A helix crowded with arginines poses an awkward chemical problem: a binder must accommodate their positive charges while also covering the hydrophobic side chains scattered among them. The site considered here, on a helix-turn-helix domain-containing protein from Actinomycetes, presented just such a mixture.

Target sequence: MVAADYTPAQVAQRLRMSRTHLYKLLDSGQIPSHSVGRDRRVSGRDVVAFERRRQEERRALAERFASAEAIRRGAVEELAAEP

Starting minibinder, 71 residues: MSKKELIKLLEKAVKRVKEVTKGEKDEGVKKTIINMFENLIEYAKKVAVKIVLKWLKEQLKLFNEYEKLQQ

Co-folded model of the target and the binder:
């Protein structure tokens, strides 16, 4: 379903970012692209893969938050248990 | 800084965190991040200001990493 190729303008619209920001991602290779003549194209699969990687990274950060919170909650509960 | 001043600072941080996470589609991620900052308000009532400020600094460092992934 996402096997079609897209222009950078279409990808920027989908990802809700500026074209300037998108070109930085394309140039760095964070989103793969290829050339068709003078034009650049991005696979829909690569757009979806980038979205998945970003979501996984956000989830990993949330897990780091939760781990730190568990330690703090334990410490606060020990203080509250003191007479 | 007083506990009252610390709580006001934390309330401002919670407001900002809620605004930044409005677009987060994973409700578990959103709730985890917001709760982390809201819990500091409760901790400020029970724990020394210095300790809560240390925790806030650590949370803001992680939150800055999160914000970069939103771009």
């Amino acid at each position: 379903m996402v096997a079609a190729d897209y222009t950078p303008a279409q990808v920027a619209q989908r990802l809700r970012m500026s074209r300037t920001h998108l070109y930085k991602l394309l140039d760095s290779g964070q989103i793969p692209s290829h050339s068709v003549g003078r034009d650049r194209r991005v696979s829909g699969r690569d757009v979806v893969a980038f979205e998945r990687r970003r979501q996984e990274e956000r989830r990993a950060l949330a897990e780091r938050f939760a781990s730190a919170e568990a330690i703090r909650r334990g410490a606060v509960e020990e203080l509250a248990a003191e007479p | 800084m007083s506990k009252k001043e610390l709580i006001k600072l934390l309330e401002k941080a919670v407001k900002r965190v809620k605004e930044v996470t409005k677009g987060e589609k994973d409700e578990g991620v959103k709730k985890t991040i917001i709760n982390m900052f809201e819990n500091l308000i409760e901790y400020a009532k029970k724990v020394a200001v210095k300790i809560v400020l240390k925790w806030l600094k650590e949370q803001l460092k992680l939150f800055n990493e999160y914000e970069k992934l939103q771009q």

Nothing was measured in a laboratory; every structure and every effect described here was computed.

In the starting model, the binder laid its second and third helices along the target. Binder residues Ile33, Met36 and Leu62 gathered around target Phe65, while the binder's Glu24, Asp26, Glu58 and Glu65 formed salt bridges with target Arg58, Arg59, Arg72 and Arg64, respectively. Each mutant was made from, and compared with, the best design so far, called the working design.

Lys18Glu was predicted to be neutral and was not kept. This position on the binder's first helix made no persistent target contact with either side chain, which probably explains why reversing its charge mattered so little.

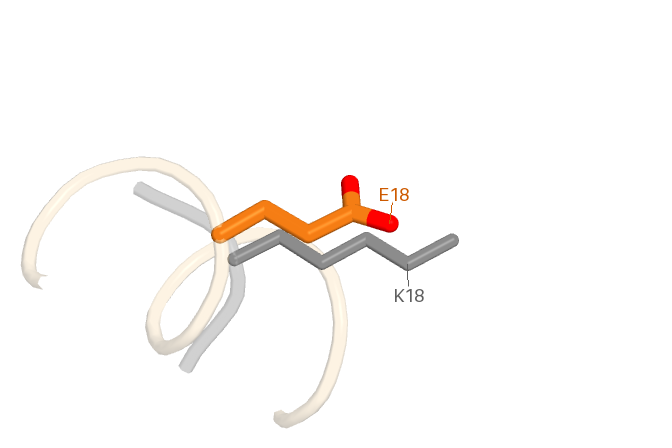
Lys18Glu, with the old side chain gray and the new one orange; target residues, blue in close-ups, are too distant to appear here. These views use one predicted model apiece and draw its polar contacts as dashes; the discussion ignores those that don't recur across predictions.

With Met36Ser, computed binding went up, and the mutant became the working design. Methionine on the second helix had rested against target Phe65 and Glu69. Serine touched only Phe65, which also gained a contact from binder Phe63. A smaller side chain may have let the surrounding residues settle more comfortably around that ring.

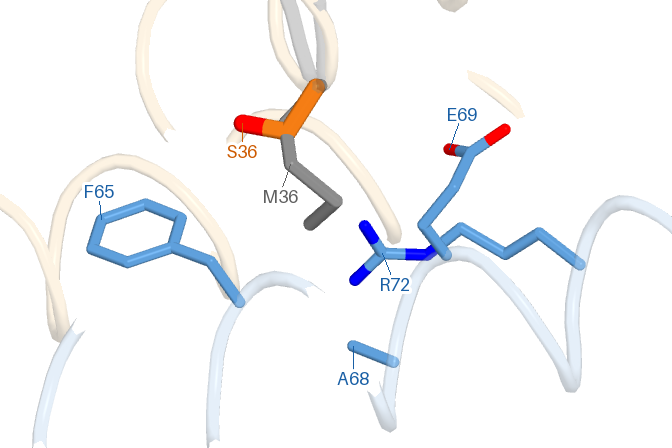
Met36Ser with target Phe65, Ala68, Glu69 and Arg72.

Lys25Pro left computed binding about the same and was set aside. The loop lysine had been near the like charge of target Arg16, whereas proline only grazed target Gln55 and Arg58. Any repulsion relieved was apparently unimportant.

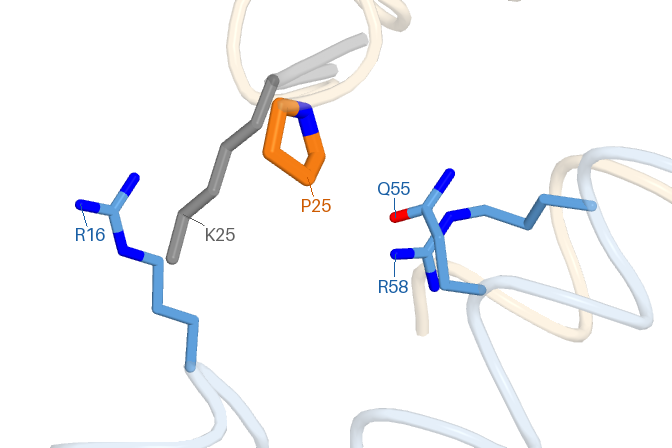
Lys25Pro with target Arg16, Gln55 and Arg58.

Glu58Leu/Phe63Asp/Glu65Met was predicted to be strongly deleterious. On the third helix, the two glutamates had paired with target Arg72 and Arg64, and the phenylalanine had touched target Phe65. The mutant could not be placed reliably, so its contacts are unknown. Removing salt bridges and putting a carboxylate beside an aromatic ring were both plausible costs, but their shares cannot be separated.

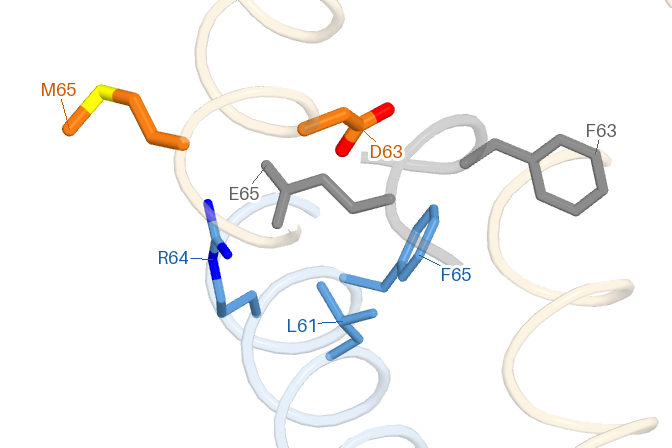
Phe63Asp and Glu65Met, overlaid on the earlier design's pose, with target Leu61, Arg64 and Phe65.

Ser36Tyr sent computed binding sharply down. Tyrosine reached beyond target Phe65 to Ala66 and Glu69, but binder Thr32 lost its packing against target Ala66, as did binder Gln59 against target Arg72. The ring may have wedged the surfaces apart, consistent with serine also outperforming methionine. A side chain can gain contacts at its neighbours' expense.

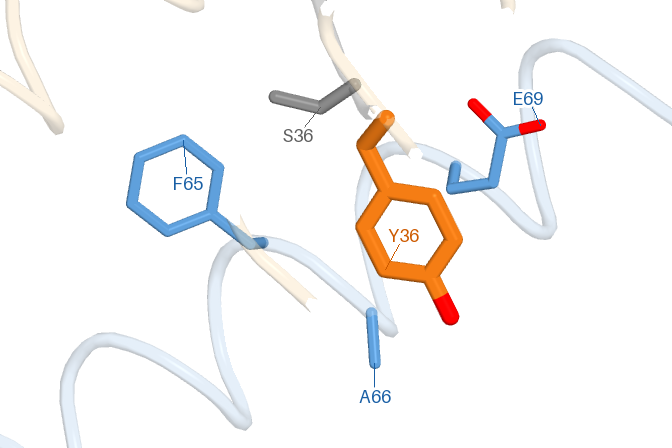
Ser36Tyr with target Phe65, Ala66 and Glu69.

The prediction for Asn39Glu/Trp55Tyr/Gln59Ala was neutral, so the working design stood. At binder position 39, a hydrogen bond to target Glu69 gave way to neighbouring negative charges. Tyrosine kept tryptophan's contact with target Arg72 but not Val76, and alanine gave up glutamine's hydrogen bond to that arginine. Binder Tyr43 newly leaned on target Arg72, though the contacts do not fully explain why the losses were tolerated.

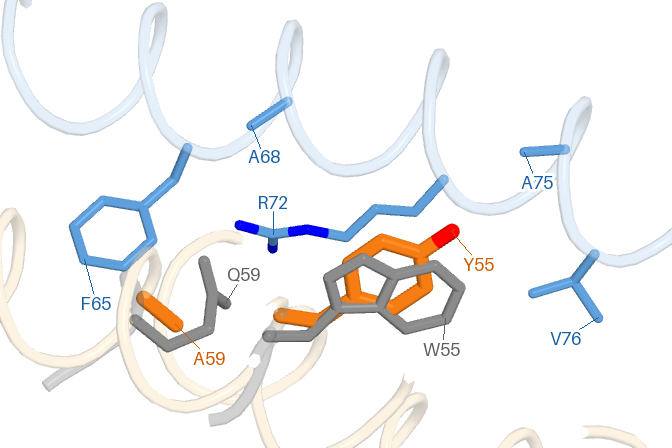
Trp55Tyr and Gln59Ala with target Phe65, Arg72 and Val76.

Leu10Ile made no appreciable difference to computed binding and was not retained. It exchanged similar hydrophobic side chains on the first helix, neither in regular contact with the target.

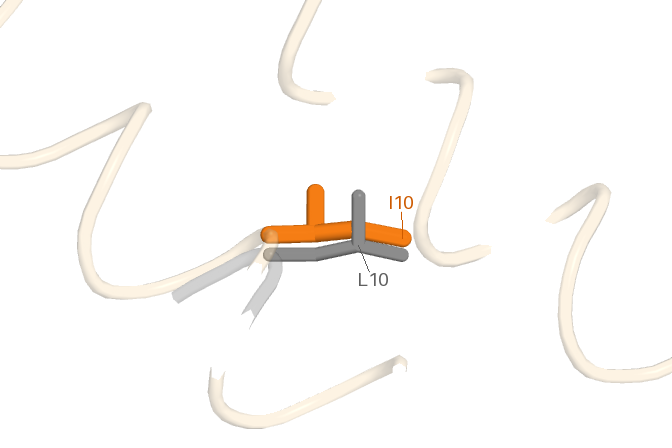
Leu10Ile, with no target residue near enough to draw.

Asn64Lys was predicted to be neutral and was also left behind. Although it lay on the third helix, neither residue engaged the target steadily, so the added positive charge presumably stayed clear of the arginines.

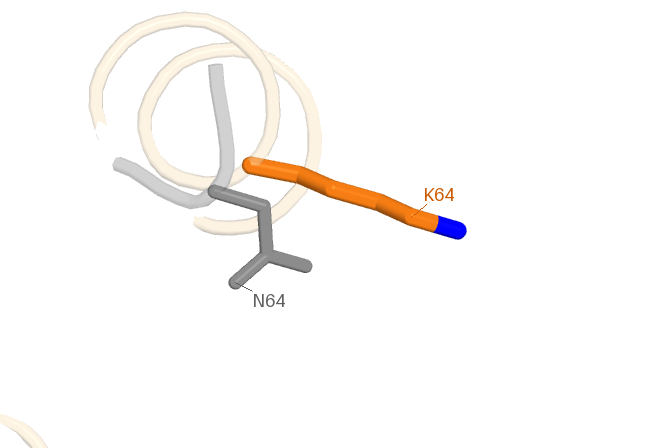
Asn64Lys, with no target residue within drawing range.

For Gln59Met/Phe63Pro/Gln70Arg, computed binding went down. Methionine still lay against target Arg72 but lacked glutamine's hydrogen bond, and both it and proline lost contact with target Phe65. The new arginine replaced a hydrogen bond to target Arg58 with packing between like charges, and binder Glu58 lost its salt bridge. Proline, which lacks a backbone amide hydrogen, may also have disturbed the third helix.

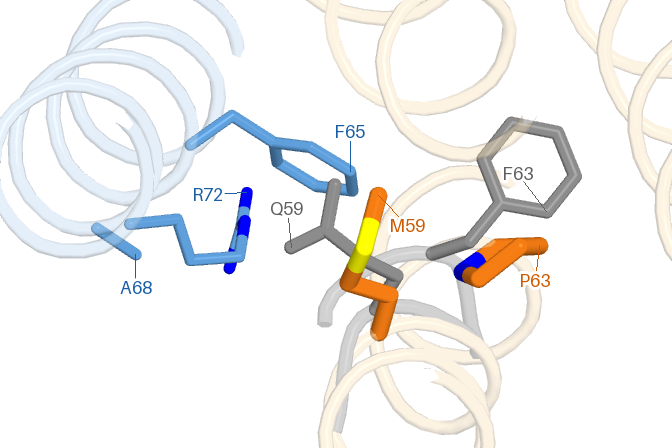
Gln59Met and Phe63Pro with target Phe65, Ala68 and Arg72.

Glu24Gln/Tyr43Arg/Leu62Asp was predicted to be highly deleterious. Glutamine kept the loop's hydrogen bond to target Gln55 but lost the salt bridge to target Arg58. Binder Arg43 paired with target Glu69, yet abandoned tyrosine's packing on target Val76 and approached the positive target Arg73. Binder Asp62 paired with target Arg64 while sitting against target Phe65. The new salt bridges evidently did not compensate, perhaps because each charge also had an unsuitable neighbour.

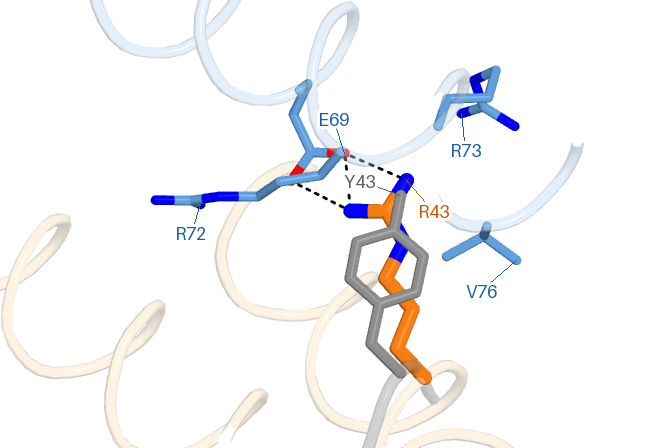
Tyr43Arg with target Glu69, Arg72, Arg73 and Val76.

Lys57Gln/Gln59Asn/Gln70Ser was predicted to be beneficial, and all three substitutions joined Met36Ser in the working design. Binder position 57 had no steady target contact before or after. The shorter Asn59 preserved the contact with target Phe65 and the hydrogen bond to target Arg72, while Ser70 gave up a hydrogen bond to target Arg58. Binder Trp55 gained a backbone hydrogen bond with target Arg72, and binder Phe63 eased away from target Phe65. A better fit around Arg72 is one possible reason, but no single substitution can be credited.

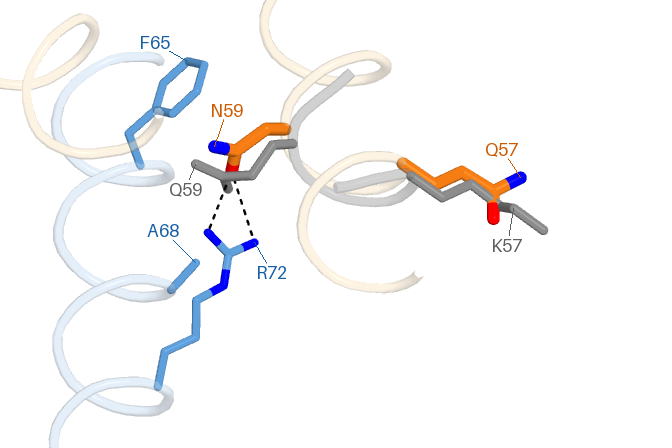
Gln59Asn and Lys57Gln with target Phe65, Ala68 and Arg72.

Val47Phe/Trp55Gln/Phe63Tyr brought computed binding down. The loop phenylalanine kept valine's contact with target Leu79 and added target Val76, but binder residues 55 and 46 both lost their hold on Val76. Binder position 63 merely brushed target Phe65 either way. The new ring may have been a poor replacement for tryptophan's broad hydrophobic surface.

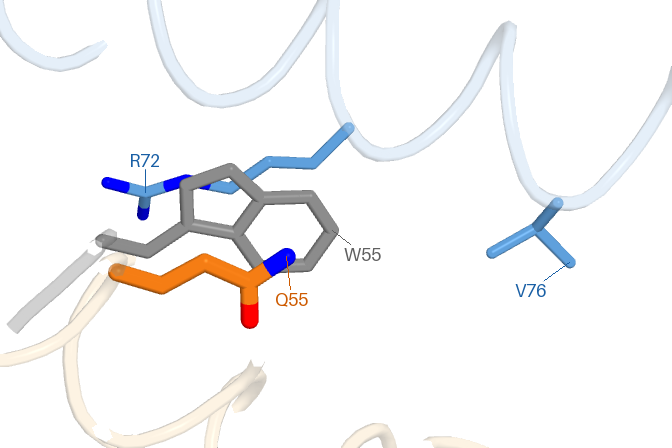
Trp55Gln with target Arg72 and Val76.

With Tyr43His/Glu65Tyr/Tyr66Asp, computed binding went down steeply, and no dependable arrangement of the complex emerged. Previously, binder Tyr43 had hydrogen-bonded to target Glu69 and covered Val76, binder Glu65 had paired with target Arg64, and binder Tyr66 had lain against target Arg58. Disturbing such widely spaced contacts together may have left too little to orient the binder.

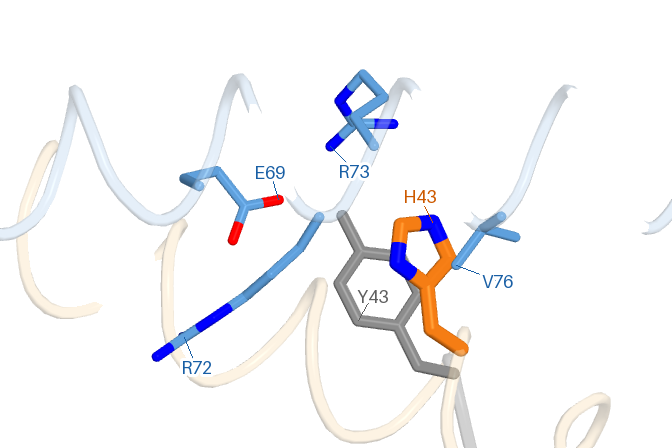
Tyr43His, overlaid on the earlier design's pose, with target Glu69, Arg72, Arg73 and Val76.

Asp26Ala/Trp55Arg/Glu65Asn was predicted to be severely deleterious, again leaving the binder's placement uncertain. It removed the acidic partners of target Arg59 and Arg64 and introduced a positive charge where tryptophan had met target Arg72 and Val76. All three substitutions made the binder more positive, probably a poor match for this surface.

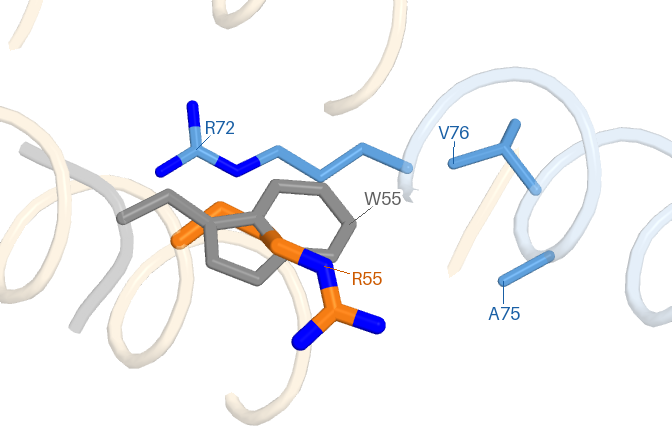
Trp55Arg with target Arg72, Ala75 and Val76.

Tyr66Glu alone drove computed binding far down, and the mutant had no trustworthy bound geometry. The tyrosine, on the third helix, had rested on target Arg58. Glutamate might seem a natural partner for arginine, but arginine also has a flat guanidinium group and a hydrocarbon stem that pack well against aromatic rings. The result suggests that this packing mattered more than an opposite charge.

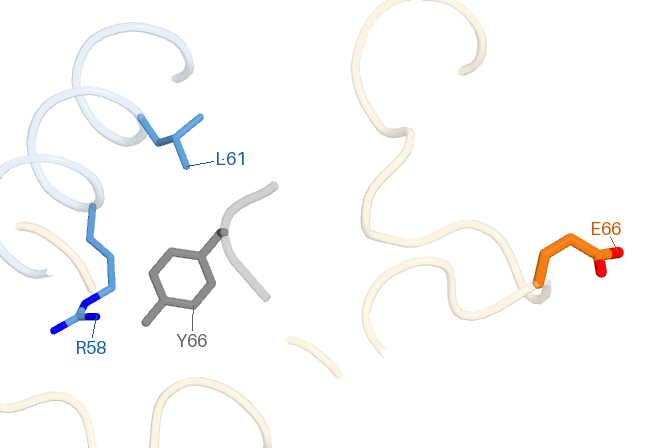
Tyr66Glu, overlaid on the earlier design's pose, with target Arg58 and Leu61.

The predicted effect of Glu24Phe/Ser36Ile/Leu69Asp was strongly deleterious. Binder Leu69 had nestled among target Arg54, Glu57, Arg58 and Leu61, whereas aspartate made no lasting contact. Phenylalanine traded the loop's polar interactions for packing on target Arg58, and isoleucine added bulk against target Glu69. The loop picked up other contacts, but binder Thr32 and Lys46 lost theirs. Both the missing leucine and renewed crowding at binder position 36 could have contributed.

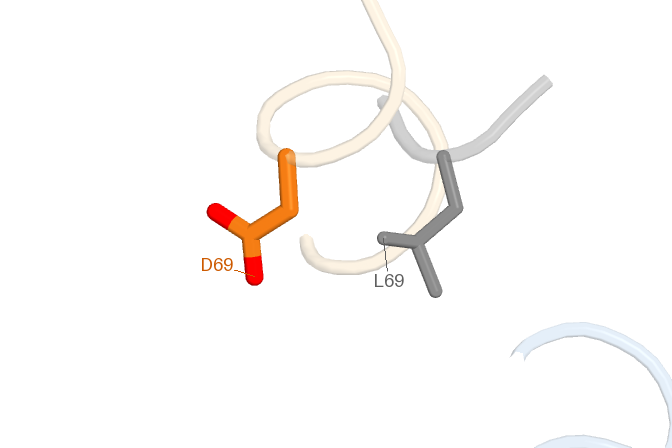
Leu69Asp, with the old binder overlaid on the new pose and no target residue close enough to draw.

Asn39Arg/Phe63Trp/Leu69Gln was predicted to be deleterious. Arginine replaced a hydrogen bond to target Glu69 with a salt bridge but came near target Arg73, and tryptophan, like phenylalanine, only skimmed target Phe65. Of leucine's contacts, glutamine retained just target Arg54. Lost packing at the end of the third helix is a likely explanation, although that substitution was not tested alone.

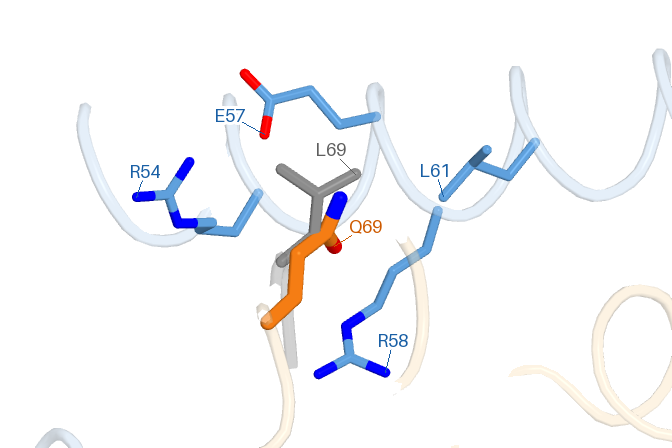
Leu69Gln with target Arg54, Glu57, Arg58 and Leu61.

The best design overall was Met36Ser/Lys57Gln/Gln59Asn/Gln70Ser, with a confidently modelled interface and computed binding far above that of the start.

Final sequence: MSKKELIKLLEKAVKRVKEVTKGEKDEGVKKTIINSFENLIEYAKKVAVKIVLKWLQENLKLFNEYEKLSQ

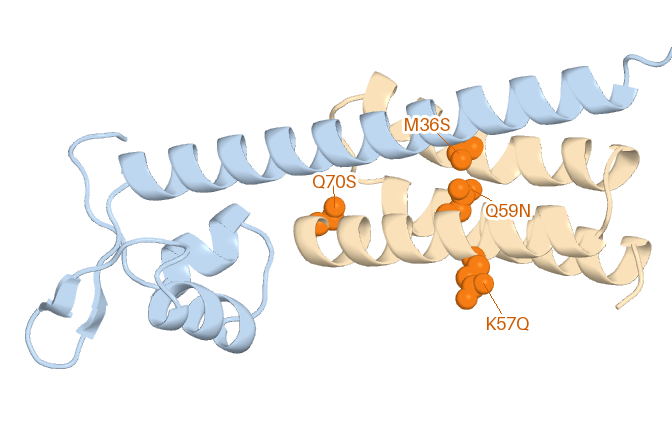
The final complex, with the target pale blue, the binder pale orange and side chains that differ from the start as orange spheres.

For this target, the predictions favor a close, uncrowded fit around its Phe65, supplied here by binder Ile33, Ser36, Phe37, Asn59 and Leu62. The clearest lessons came from single substitutions in the binder: position 36 preferred small serine to methionine or tyrosine, and position 66 preferred tyrosine to glutamate against target Arg58. Combined substitutions suggest, less firmly, keeping hydrophobic leucines at binder positions 62 and 69, a tyrosine at 43 to span target Glu69 and Val76, and an aromatic residue at binder position 55 against target Arg72. A short amide suited binder position 59, although alanine was tolerated in one combination.

Around this packing, the predictions appear to favor acids at binder positions 24, 26, 58 and 65, each facing a target arginine. They argue against bulk at binder position 36, proline within the third helix and new positive charges beside the target's arginines. Above all, they discourage exchanging a well-packed aromatic or leucine side chain for a charged one, even where a salt bridge looks available.